# Reading an antibody interface on LuxR, mutant by mutant

The surface this antibody covers is mostly helical and rich in glutamate and glutamine, with a lysine and several hydrophobic side chains among them. It belongs to the regulatory protein LuxR from Paenibacillus polymyxa. All structures and binding effects here are model predictions, not experimental findings.

Target sequence: MLSQEEIKEFEAVQLFMERAFLVAPKLQPTLENLQLVGAICKKIEGIPLAIELAASRMSILTLEQMEERLASLLTLLTAG

Starting antibody Fv: VH: EVQLVQSGAEVKKPGASVKVSCKASGYNITTRAMYWVRQAPGQGLEWIGEINARWRYSNFNEKFKSRATLTVDTSTSTAYLELSSLRSEDTAVYYCARHSVQHYWGQGTLVTVSS VL: DIQMTQSPSSLSASVGDRVTITCKASQNIRDFLAWFQQKPGKAPKGLIRSASTLQSGVPSRFSGSGSGTDFTLTISSLQPEDFATYYCQQTRSTPLTFGQGTKVEIK

Predicted complex (target, then binder):
């Protein structure tokens, strides 16, 4: 299990948090939140556009809800 | 290699403010949080707070929140701690640190508050 | 806030001795604990992260153990350069907090 410091080393996590703070300024970079952000970033393979899209939803979704729903969004975009 | 170089010692009177600088080299100062810690003479370590320039995020130990300001000047790669309304108990060595998988610390800045 | 309590506050030991320092957290911090060494007039130096992971360049005589609330730093064979004060720090949540320190004196 990665520490807060280790999770913060990933560029994808840094980008997500940067964008998330724009719409959710009360977000705290707790261990639990950073672990969820890491999992979200892994699901979207670190793709910057997907990170920005996901982070923009922080005004209306919890990190837990976002992790659950992100697979559905990516499946929709790749369904064929 | 990563270095954190701090400004020199300061002598201040009670009620004044002090601004300690911490120049970072060997990495992009915006990519990691800068932590500030102090140590009064003969005492242990006390965390003051942190700033992440990229996230525009600061967080403080509640003890210092009303008097401490953390900033980063990205053009000079320098972080700053400003502490206002100084008291004699603020006499301490102030450290900046990059607290990540590898720990880097500045050399410390002695701030002496005396009348 | 998470309080960190170290024991002992100070100890005297001879070169070659096995030295053990303990650190207790006021709540479960899993393995999110760091150990630092500080010599007089110097900035702290990281020894251990994540309770048991040695920092780069730290001699193997240093080891850390524990999880939850009880943690131990061990120096297996004390050397003259190990005369210092040692601090634990919880890295689980802010405000980050340190133990009060343990001064190791070599006699």
């Amino acid at each position: 299990m990665l520490s807060q410091e280790e999770i913060k080393e990933f560029e994808a996590v840094q980008l997500f948090m940067e964008r998330a703070f724009l719409v959710a300024p009360k977000l705290q970079p707790t261990l639990e939140n950073l672990q969820l952000v890491g999992a979200i970033c892994k699901k979207i393979e670190g793709i910057p556009l997907a990170i920005e899209l996901a982070a923009s939803r922080m005004s209306i979704l919890t990190l837990e809800q976002m992790e659950e729903r992100l697979a559905s969004l990516l499946t929709l975009l790749t369904a064929g | 290699e990563v270095q954190l170089v701090q400004s020199g010692a300061e002598v201040k009177k009670p009620g004044a403010s002090v601004k300690v600088s911490c120049k970072a080299s060997g990495y992009n100062i915006t990519t990691r949080a800068m932590y500030w810690v102090r140590q009064a003479p003969g005492q242990g370590l006390e965390w003051i707070g942190e700033i992440n320039a990229r996230w525009r995020y600061s967080n403080f130990n509640e003890k210092f929140k009303s008097r401490a300001t953390l900033t980063v000047d990205t053009s000079t790669s320098t972080a700053y701690l400003e502490l206002s309304s100084l008291r004699s108990e603020d006499t301490a060595v102030y450290y900046c640190a990059r607290h990540s998988v590898q720990h880097y610390w500045g050399q410390g800045t002695l701030v002496t508050v005396s009348s | 806030d998470i309080q960190m309590t170290q024991s002992p506050s100070s100890l005297s030991a001879s070169v070659g001795d096995r030295v053990t320092i303990t650190c207790k957290a006021s709540q479960n911090i899993r393995d999110f604990l760091a150990w630092f060494q500080q010599k007089p007039g110097k900035a702290p130096k990281g020894l251990i992260r994540s309770a048991s992971t040695l920092q780069s360049g730290v001699p193997s005589r240093f080891s850390g153990s524990g999880s939850g609330t009880d943690f131990t730093l061990t120096i297996s064979s004390l050397q003259p350069e190990d005369f210092a004060t040692y601090y634990c720090q919880q890295t689980r949540s802010t405000p980050l907090t340190f133990g009060q320190g343990t001064k190791v004196e070599i006699k």

Numbering is sequential along each chain, not a standard antibody scheme. Binder residues carry VH or VL, and all others are the target's. Each mutant is built on and compared with the incumbent, the best design so far.

## 1. CDR-H1 and CDR-H3

Problem: VH T31 grazes Q14, and VH V101 packs on E6 and E9. Is VH T31Y + VH V101L a stronger or weaker binder than the incumbent?

Solution: Weaker, the model predicts. The larger side chains make the same contacts as the old ones, which leaves the drop unexplained.

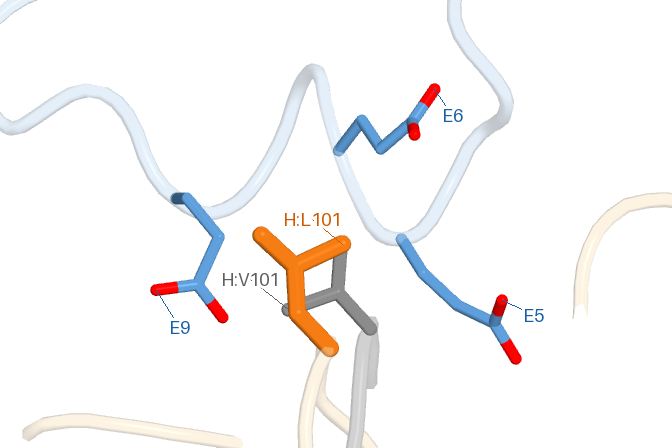
VH V101L beside E5, E6 and E9, with the old side chain gray, the new one orange and the target's residues blue. These views use one predicted model apiece and draw its polar contacts as dashes; the text goes by what most predictions agree on, which may be fewer bonds.

## 2. CDR-H1 and CDR-L2

Problem: VH T31 brushes Q14, and VL S50 brushes S3. Up, down or flat: where does binding go after VH T31S + VL S50L?

Solution: Predicted binding is about flat, so the incumbent stays. VH S31 packs on F10, while VL L50 finds no steady partner. VH Y27 picks up L2 and VL F32 picks up Q35, to no evident benefit.

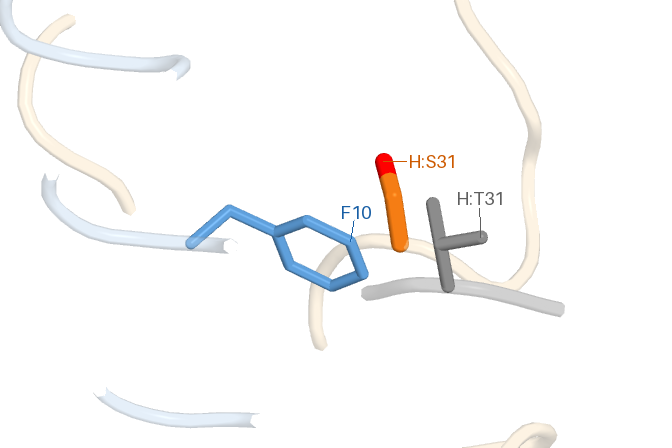
VH T31S near F10, with the old binder overlaid on the new pose.

## 3. CDR-H2 and CDR-H3

Problem: VH Y57 rests on F21 and P29, and VH V101 on E6 and E9. Does VH Y57N + VH V101I gain affinity?

Solution: No, computed affinity falls. VH I101 adds packing on E5, but VH N57 only skims P29 and T30. A small polar amide is probably a poor substitute for a ring on this hydrophobic patch.

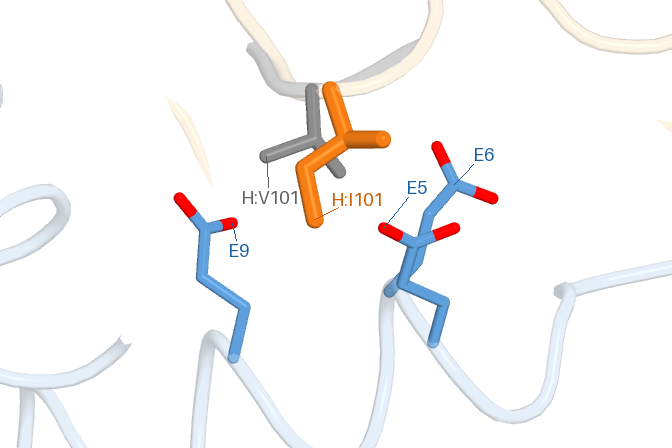
VH V101I beside E5, E6 and E9, with the old binder overlaid on the new pose.

## 4. CDR-L3

Problem: VL T91 lightly touches Q4 and E5. VL R92 makes a backbone hydrogen bond to Q4, packs on L31 and forms a salt bridge with E32. Does VL T91Y + VL R92Y raise, lower or preserve binding?

Solution: It lowers predicted binding, and the model cannot place the antibody reliably. Tyrosine cannot replace the charge pairing with E32, and the added bulk may also crowd the loop.

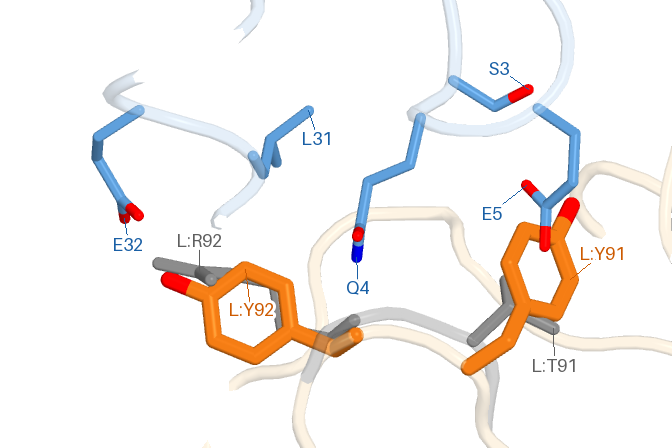
VL T91Y + VL R92Y overlaid on the earlier pose, near S3, Q4, E5, L31 and E32.

## 5. CDR-H2 and CDR-L1

Problem: VH Y57 covers F21 and P29, while VL F32 covers S3 and L31. Would VH Y57L + VL F32V bind more weakly or more strongly?

Solution: Far more weakly, by prediction, with no dependable pose. Both sites stay hydrophobic but lose a broad aromatic face, which suggests that shape matters as well as greasiness.

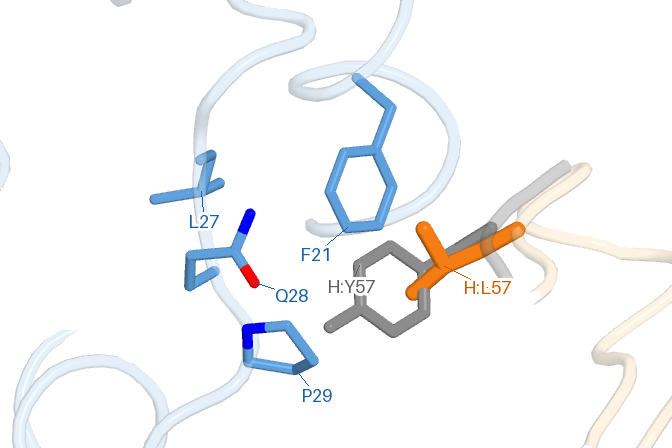
VH Y57L beside F21, L27, Q28 and P29.

## 6. CDR-H3 and CDR-L3

Problem: VH H99 grazes E5, and VL T91 grazes Q4 and E5. Is VH H99G + VL T91S stronger or weaker than the incumbent?

Solution: Neither: it is modelled about on par and is not kept. The smaller residues make no steady contact, and VH V101 lets go of E6. The old side chains apparently contribute little.

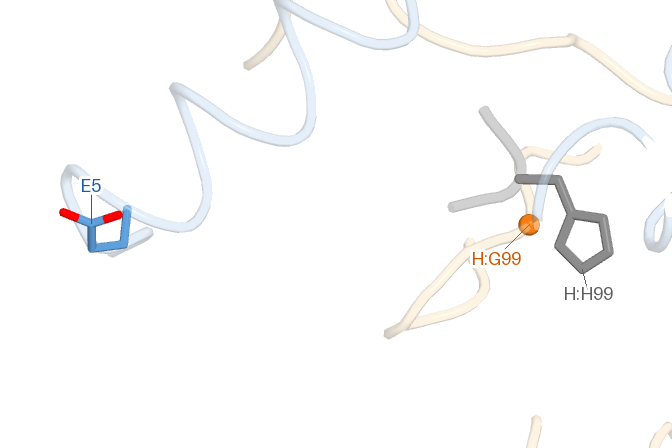
VH H99G beside E5.

## 7. CDR-H1, CDR-L1 and CDR-L3

Problem: VH T31 skims Q14, VL F32 packs on S3 and L31, and VL S93 has no steady partner. Is binding up, down or flat after VH T31R + VL F32L + VL S93K?

Solution: Roughly flat in the model, so the incumbent holds. VH R31 packs on F10, VL L32 just reaches Q35, and VL K93 brushes E32. Either the lost ring is dispensable here or the other mutations compensate.

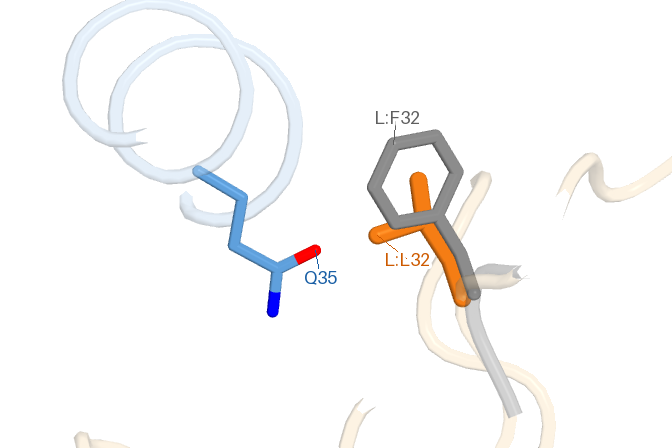
VL F32L near Q35, with the old binder overlaid on the new pose.

## 8. CDR-H2 and CDR-H3

Problem: VH R56 has no lasting contact, VH Y57 packs on F21 and P29, and VH S100 grazes E5 and E9. Does VH R56I + VH Y57Q + VH S100Y improve affinity?

Solution: No, predicted affinity drops, and the pose shifts. VH Q57 hydrogen bonds to Q28, VH Y100 packs on Q35, and VH I56 stays unengaged. The new contacts seem not to repay the lost packing on F21 and P29.

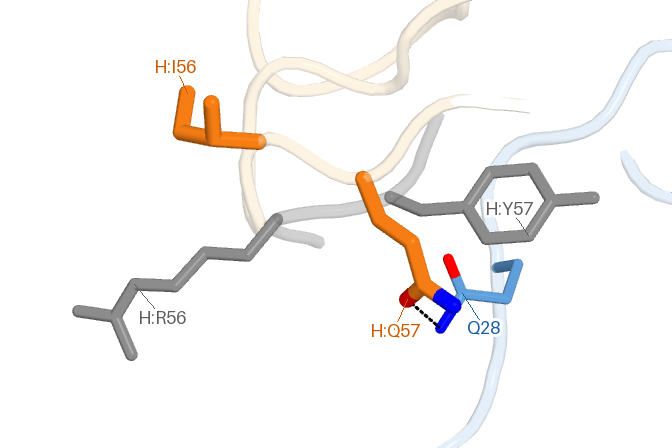
VH R56I + VH Y57Q near Q28, with the old binder overlaid on the new pose.

## 9. CDR-L3

Problem: VL T91 sits loosely against Q4 and E5, and VL T94 makes no steady contact. Does VL T91N + VL T94Q raise, lower or preserve binding?

Solution: It raises computed binding and becomes the incumbent. VL N91 makes a backbone hydrogen bond to Q4 and a hydrogen bond to E5, which VH H99 now bonds to as well. An amide is a good donor for a carboxylate, so VL N91 is the likelier contributor, especially as VL Q94 has no firm partner.

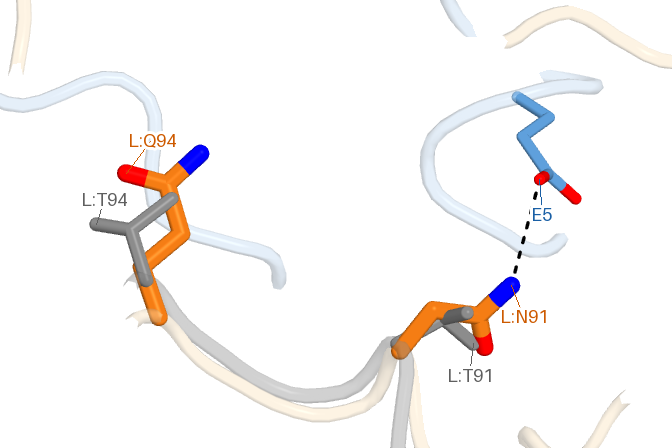
VL T91N + VL T94Q near E5.

## 10. CDR-H1 and CDR-H2

Problem: VH T31 grazes Q14. VH R54 forms salt bridges with E11 and E18 and packs on Q14 and E18. Would VH T31E + VH R54L weaken or strengthen binding?

Solution: It is expected to weaken it greatly, and no reliable pose emerges. Removing a positive charge and adding a negative one probably both work against this acidic surface.

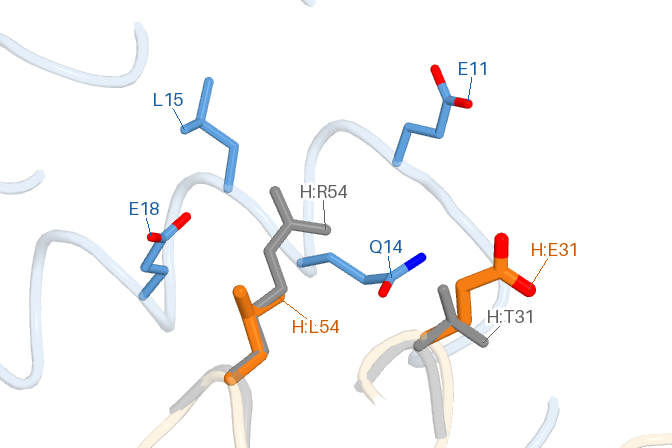
VH T31E + VH R54L near E11, Q14, L15 and E18.

## 11. CDR-H2 and CDR-L1

Problem: In the incumbent, VH Y57 packs on F21 and P29 and hydrogen bonds to Q28, while VL R30 packs on M1. Is VH Y57G + VL R30G stronger or weaker?

Solution: Much weaker, the model says, and its placement is uncertain. Glycine leaves no side chain to pack at either site and may loosen both loops.

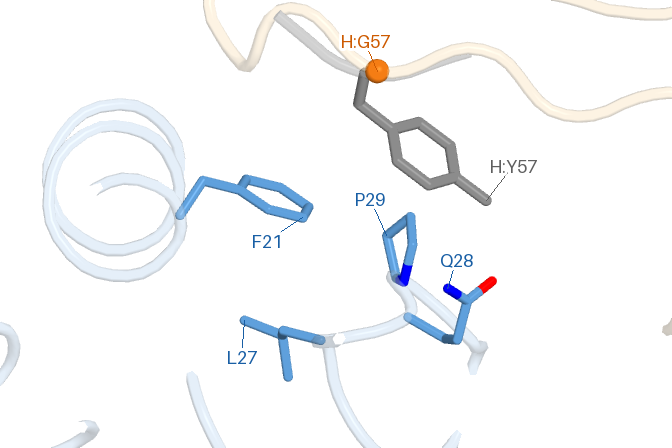
VH Y57G overlaid on the earlier pose, near F21, L27, Q28 and P29.

## 12. CDR-H1, CDR-H2 and CDR-L1

Problem: VH T31 brushes Q14, VH Y57 engages F21, Q28 and P29, and VL R30 lies on M1. Does binding go up, down or stay flat with VH T31S + VH Y57I + VL R30L?

Solution: Predicted binding goes sharply down, without a trustworthy pose. VH T31S is tolerated in mutant 2, so suspicion falls on the other mutations. Every replacement of VH Y57 accompanies a loss, though none is tested alone.

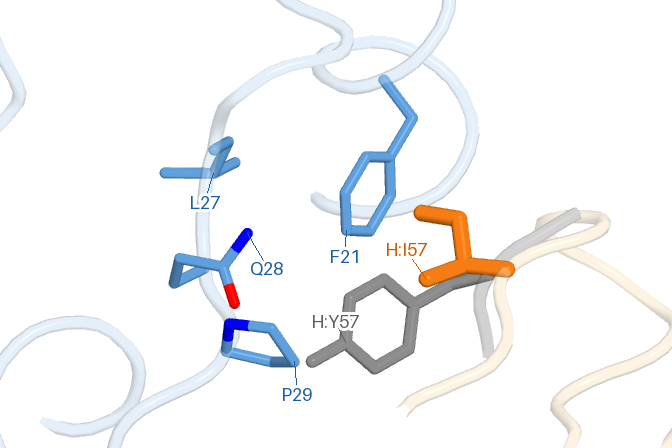
VH Y57I overlaid on the earlier pose, near F21, L27, Q28 and P29.

## 13. CDR-H3 and CDR-L3

Problem: VH V101 now packs on E5, E6 and E9, and VL N91 hydrogen bonds to Q4 and E5. Is VH V101I + VL N91T a gain in affinity?

Solution: No, modelled affinity declines. Neither new residue holds a steady contact, VH R32 stops packing on E9, and VH H99 loses its bond to E5. This fits a useful role for the asparagine, although the isoleucine may share the blame.

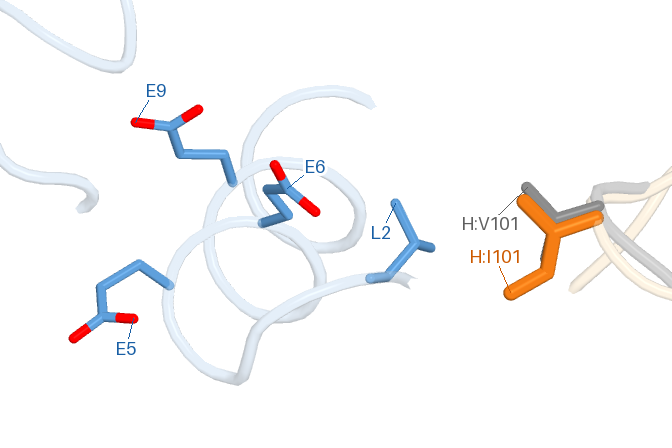
VH V101I near L2, E5, E6 and E9.

## 14. CDR-H2, CDR-H3 and CDR-L1

Problem: VH N52 grazes Q14, VH V101 packs on E5, E6 and E9, and VL F32 packs on S3 and L31. Does VH N52I + VH V101T + VL F32Y raise, lower or preserve binding?

Solution: It raises predicted binding, and all three mutations carry forward. VH I52 packs on K8 and VH T101 on E6. VL Y32 keeps the ring's contacts, reaches M1 and hydrogen bonds to Q35, as its added hydroxyl would allow.

Elsewhere, salt bridges form from VH E50 to K8 and from VH R98 to E9, and VH T31 gains a backbone hydrogen bond to Q14. These gains appear to outweigh the hydrogen bonds lost from VH W55 to Q14, VH Y57 to Q28 and VH H99 to E5. No single mutation can take the credit.

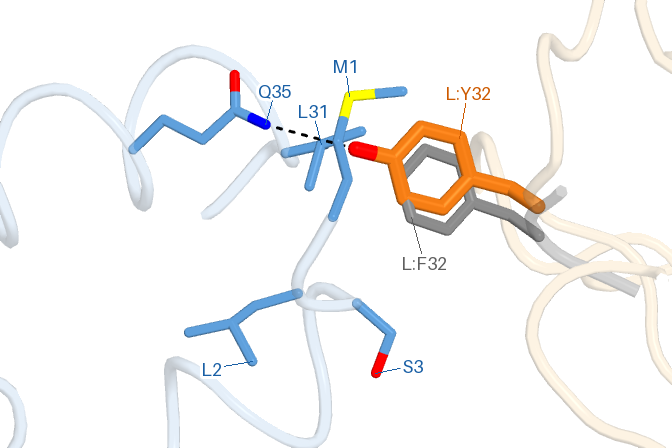
VL F32Y among M1, L2, S3, L31 and Q35.

## 15. CDR-H1, CDR-H2 and CDR-L3

Problem: VH T31 has its backbone bond to Q14, and VL N91 bonds to Q4 and E5. VH W55 packs on K8, Q14, M17, E18, F21 and P29 and bonds to the backbone of Q14. Would VH T31R + VH W55Y + VL N91T bind more weakly or more strongly?

Solution: Far more weakly, the model expects, and it settles on no convincing pose. Tyrosine probably cannot fill the space tryptophan occupies, and the asparagine's amide is gone too. VH T31R, tolerated in mutant 7, is a less likely cause.

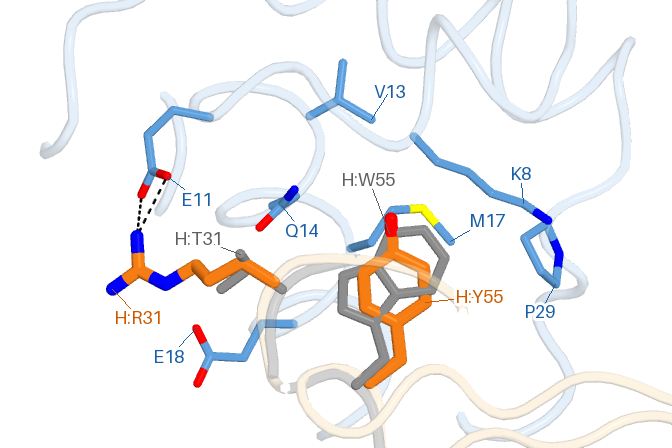
VH T31R + VH W55Y near K8, E11, V13, Q14, M17, E18 and P29.

## 16. CDR-H3

Problem: VH H99 only brushes E5 and E9, and VH S100 packs on E9. Is VH H99F + VH S100G stronger or weaker than the incumbent?

Solution: Stronger, by prediction, and it takes over. VH F99 packs on E5, while VH G100 skims E5, E6 and E9. VH T101 trades its packing on E6 for backbone and side-chain hydrogen bonds to E9, and VH W55 regains a bond to Q14. VH R32 and VH R98 lose their salt bridges with E9, so the benefit may come from a better-seated loop, helped by glycine's flexibility.

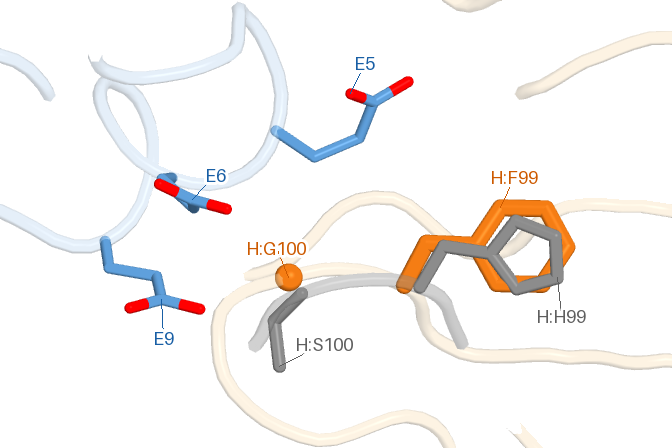
VH H99F + VH S100G beside E5, E6 and E9.

## What this LuxR surface wants

The best design overall is mutant 16, which has a confidently modelled interface and is predicted to bind far better than the start. It carries VH N52I + VH H99F + VH S100G + VH V101T + VL F32Y + VL T91N + VL T94Q.

Final Fv: VH: EVQLVQSGAEVKKPGASVKVSCKASGYNITTRAMYWVRQAPGQGLEWIGEIIARWRYSNFNEKFKSRATLTVDTSTSTAYLELSSLRSEDTAVYYCARFGTQHYWGQGTLVTVSS VL: DIQMTQSPSSLSASVGDRVTITCKASQNIRDYLAWFQQKPGKAPKGLIRSASTLQSGVPSRFSGSGSGTDFTLTISSLQPEDFATYYCQQNRSQPLTFGQGTKVEIK

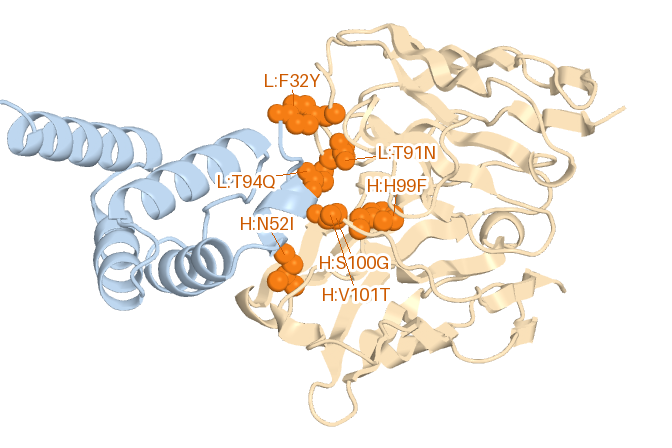
The final complex, with the target pale blue, the binder pale orange and side chains that differ from the start as orange spheres.

Because the mutations come in groups, preferences at single positions are inferences. The predictions favor aromatic rings on the hydrophobic patches: VH W55 against M17, F21 and P29, VH Y57 on F21 and P29, and VL Y32 on M1 and L31, with its hydroxyl available to Q35.

They also favor matched charges. VH R54 pairs with E11 and E18, VL R49 with E6, and VL R92 with E32. VH E50 meets K8, with VH I52 packing alongside.

Around Q4, E5 and E9, the favored residues are mostly neutral hydrogen bonders. VL N91 and VH Y35 bond to E5, VL Q94 now reaches Q4, and VH T101 bonds to E9, next to VH G100 and the packing ring of VH F99.

The predictions argue against replacing VH W55 or VH Y57, removing VH R54 or VL R92, reverting VL N91, or putting a larger aliphatic side chain at VH 101.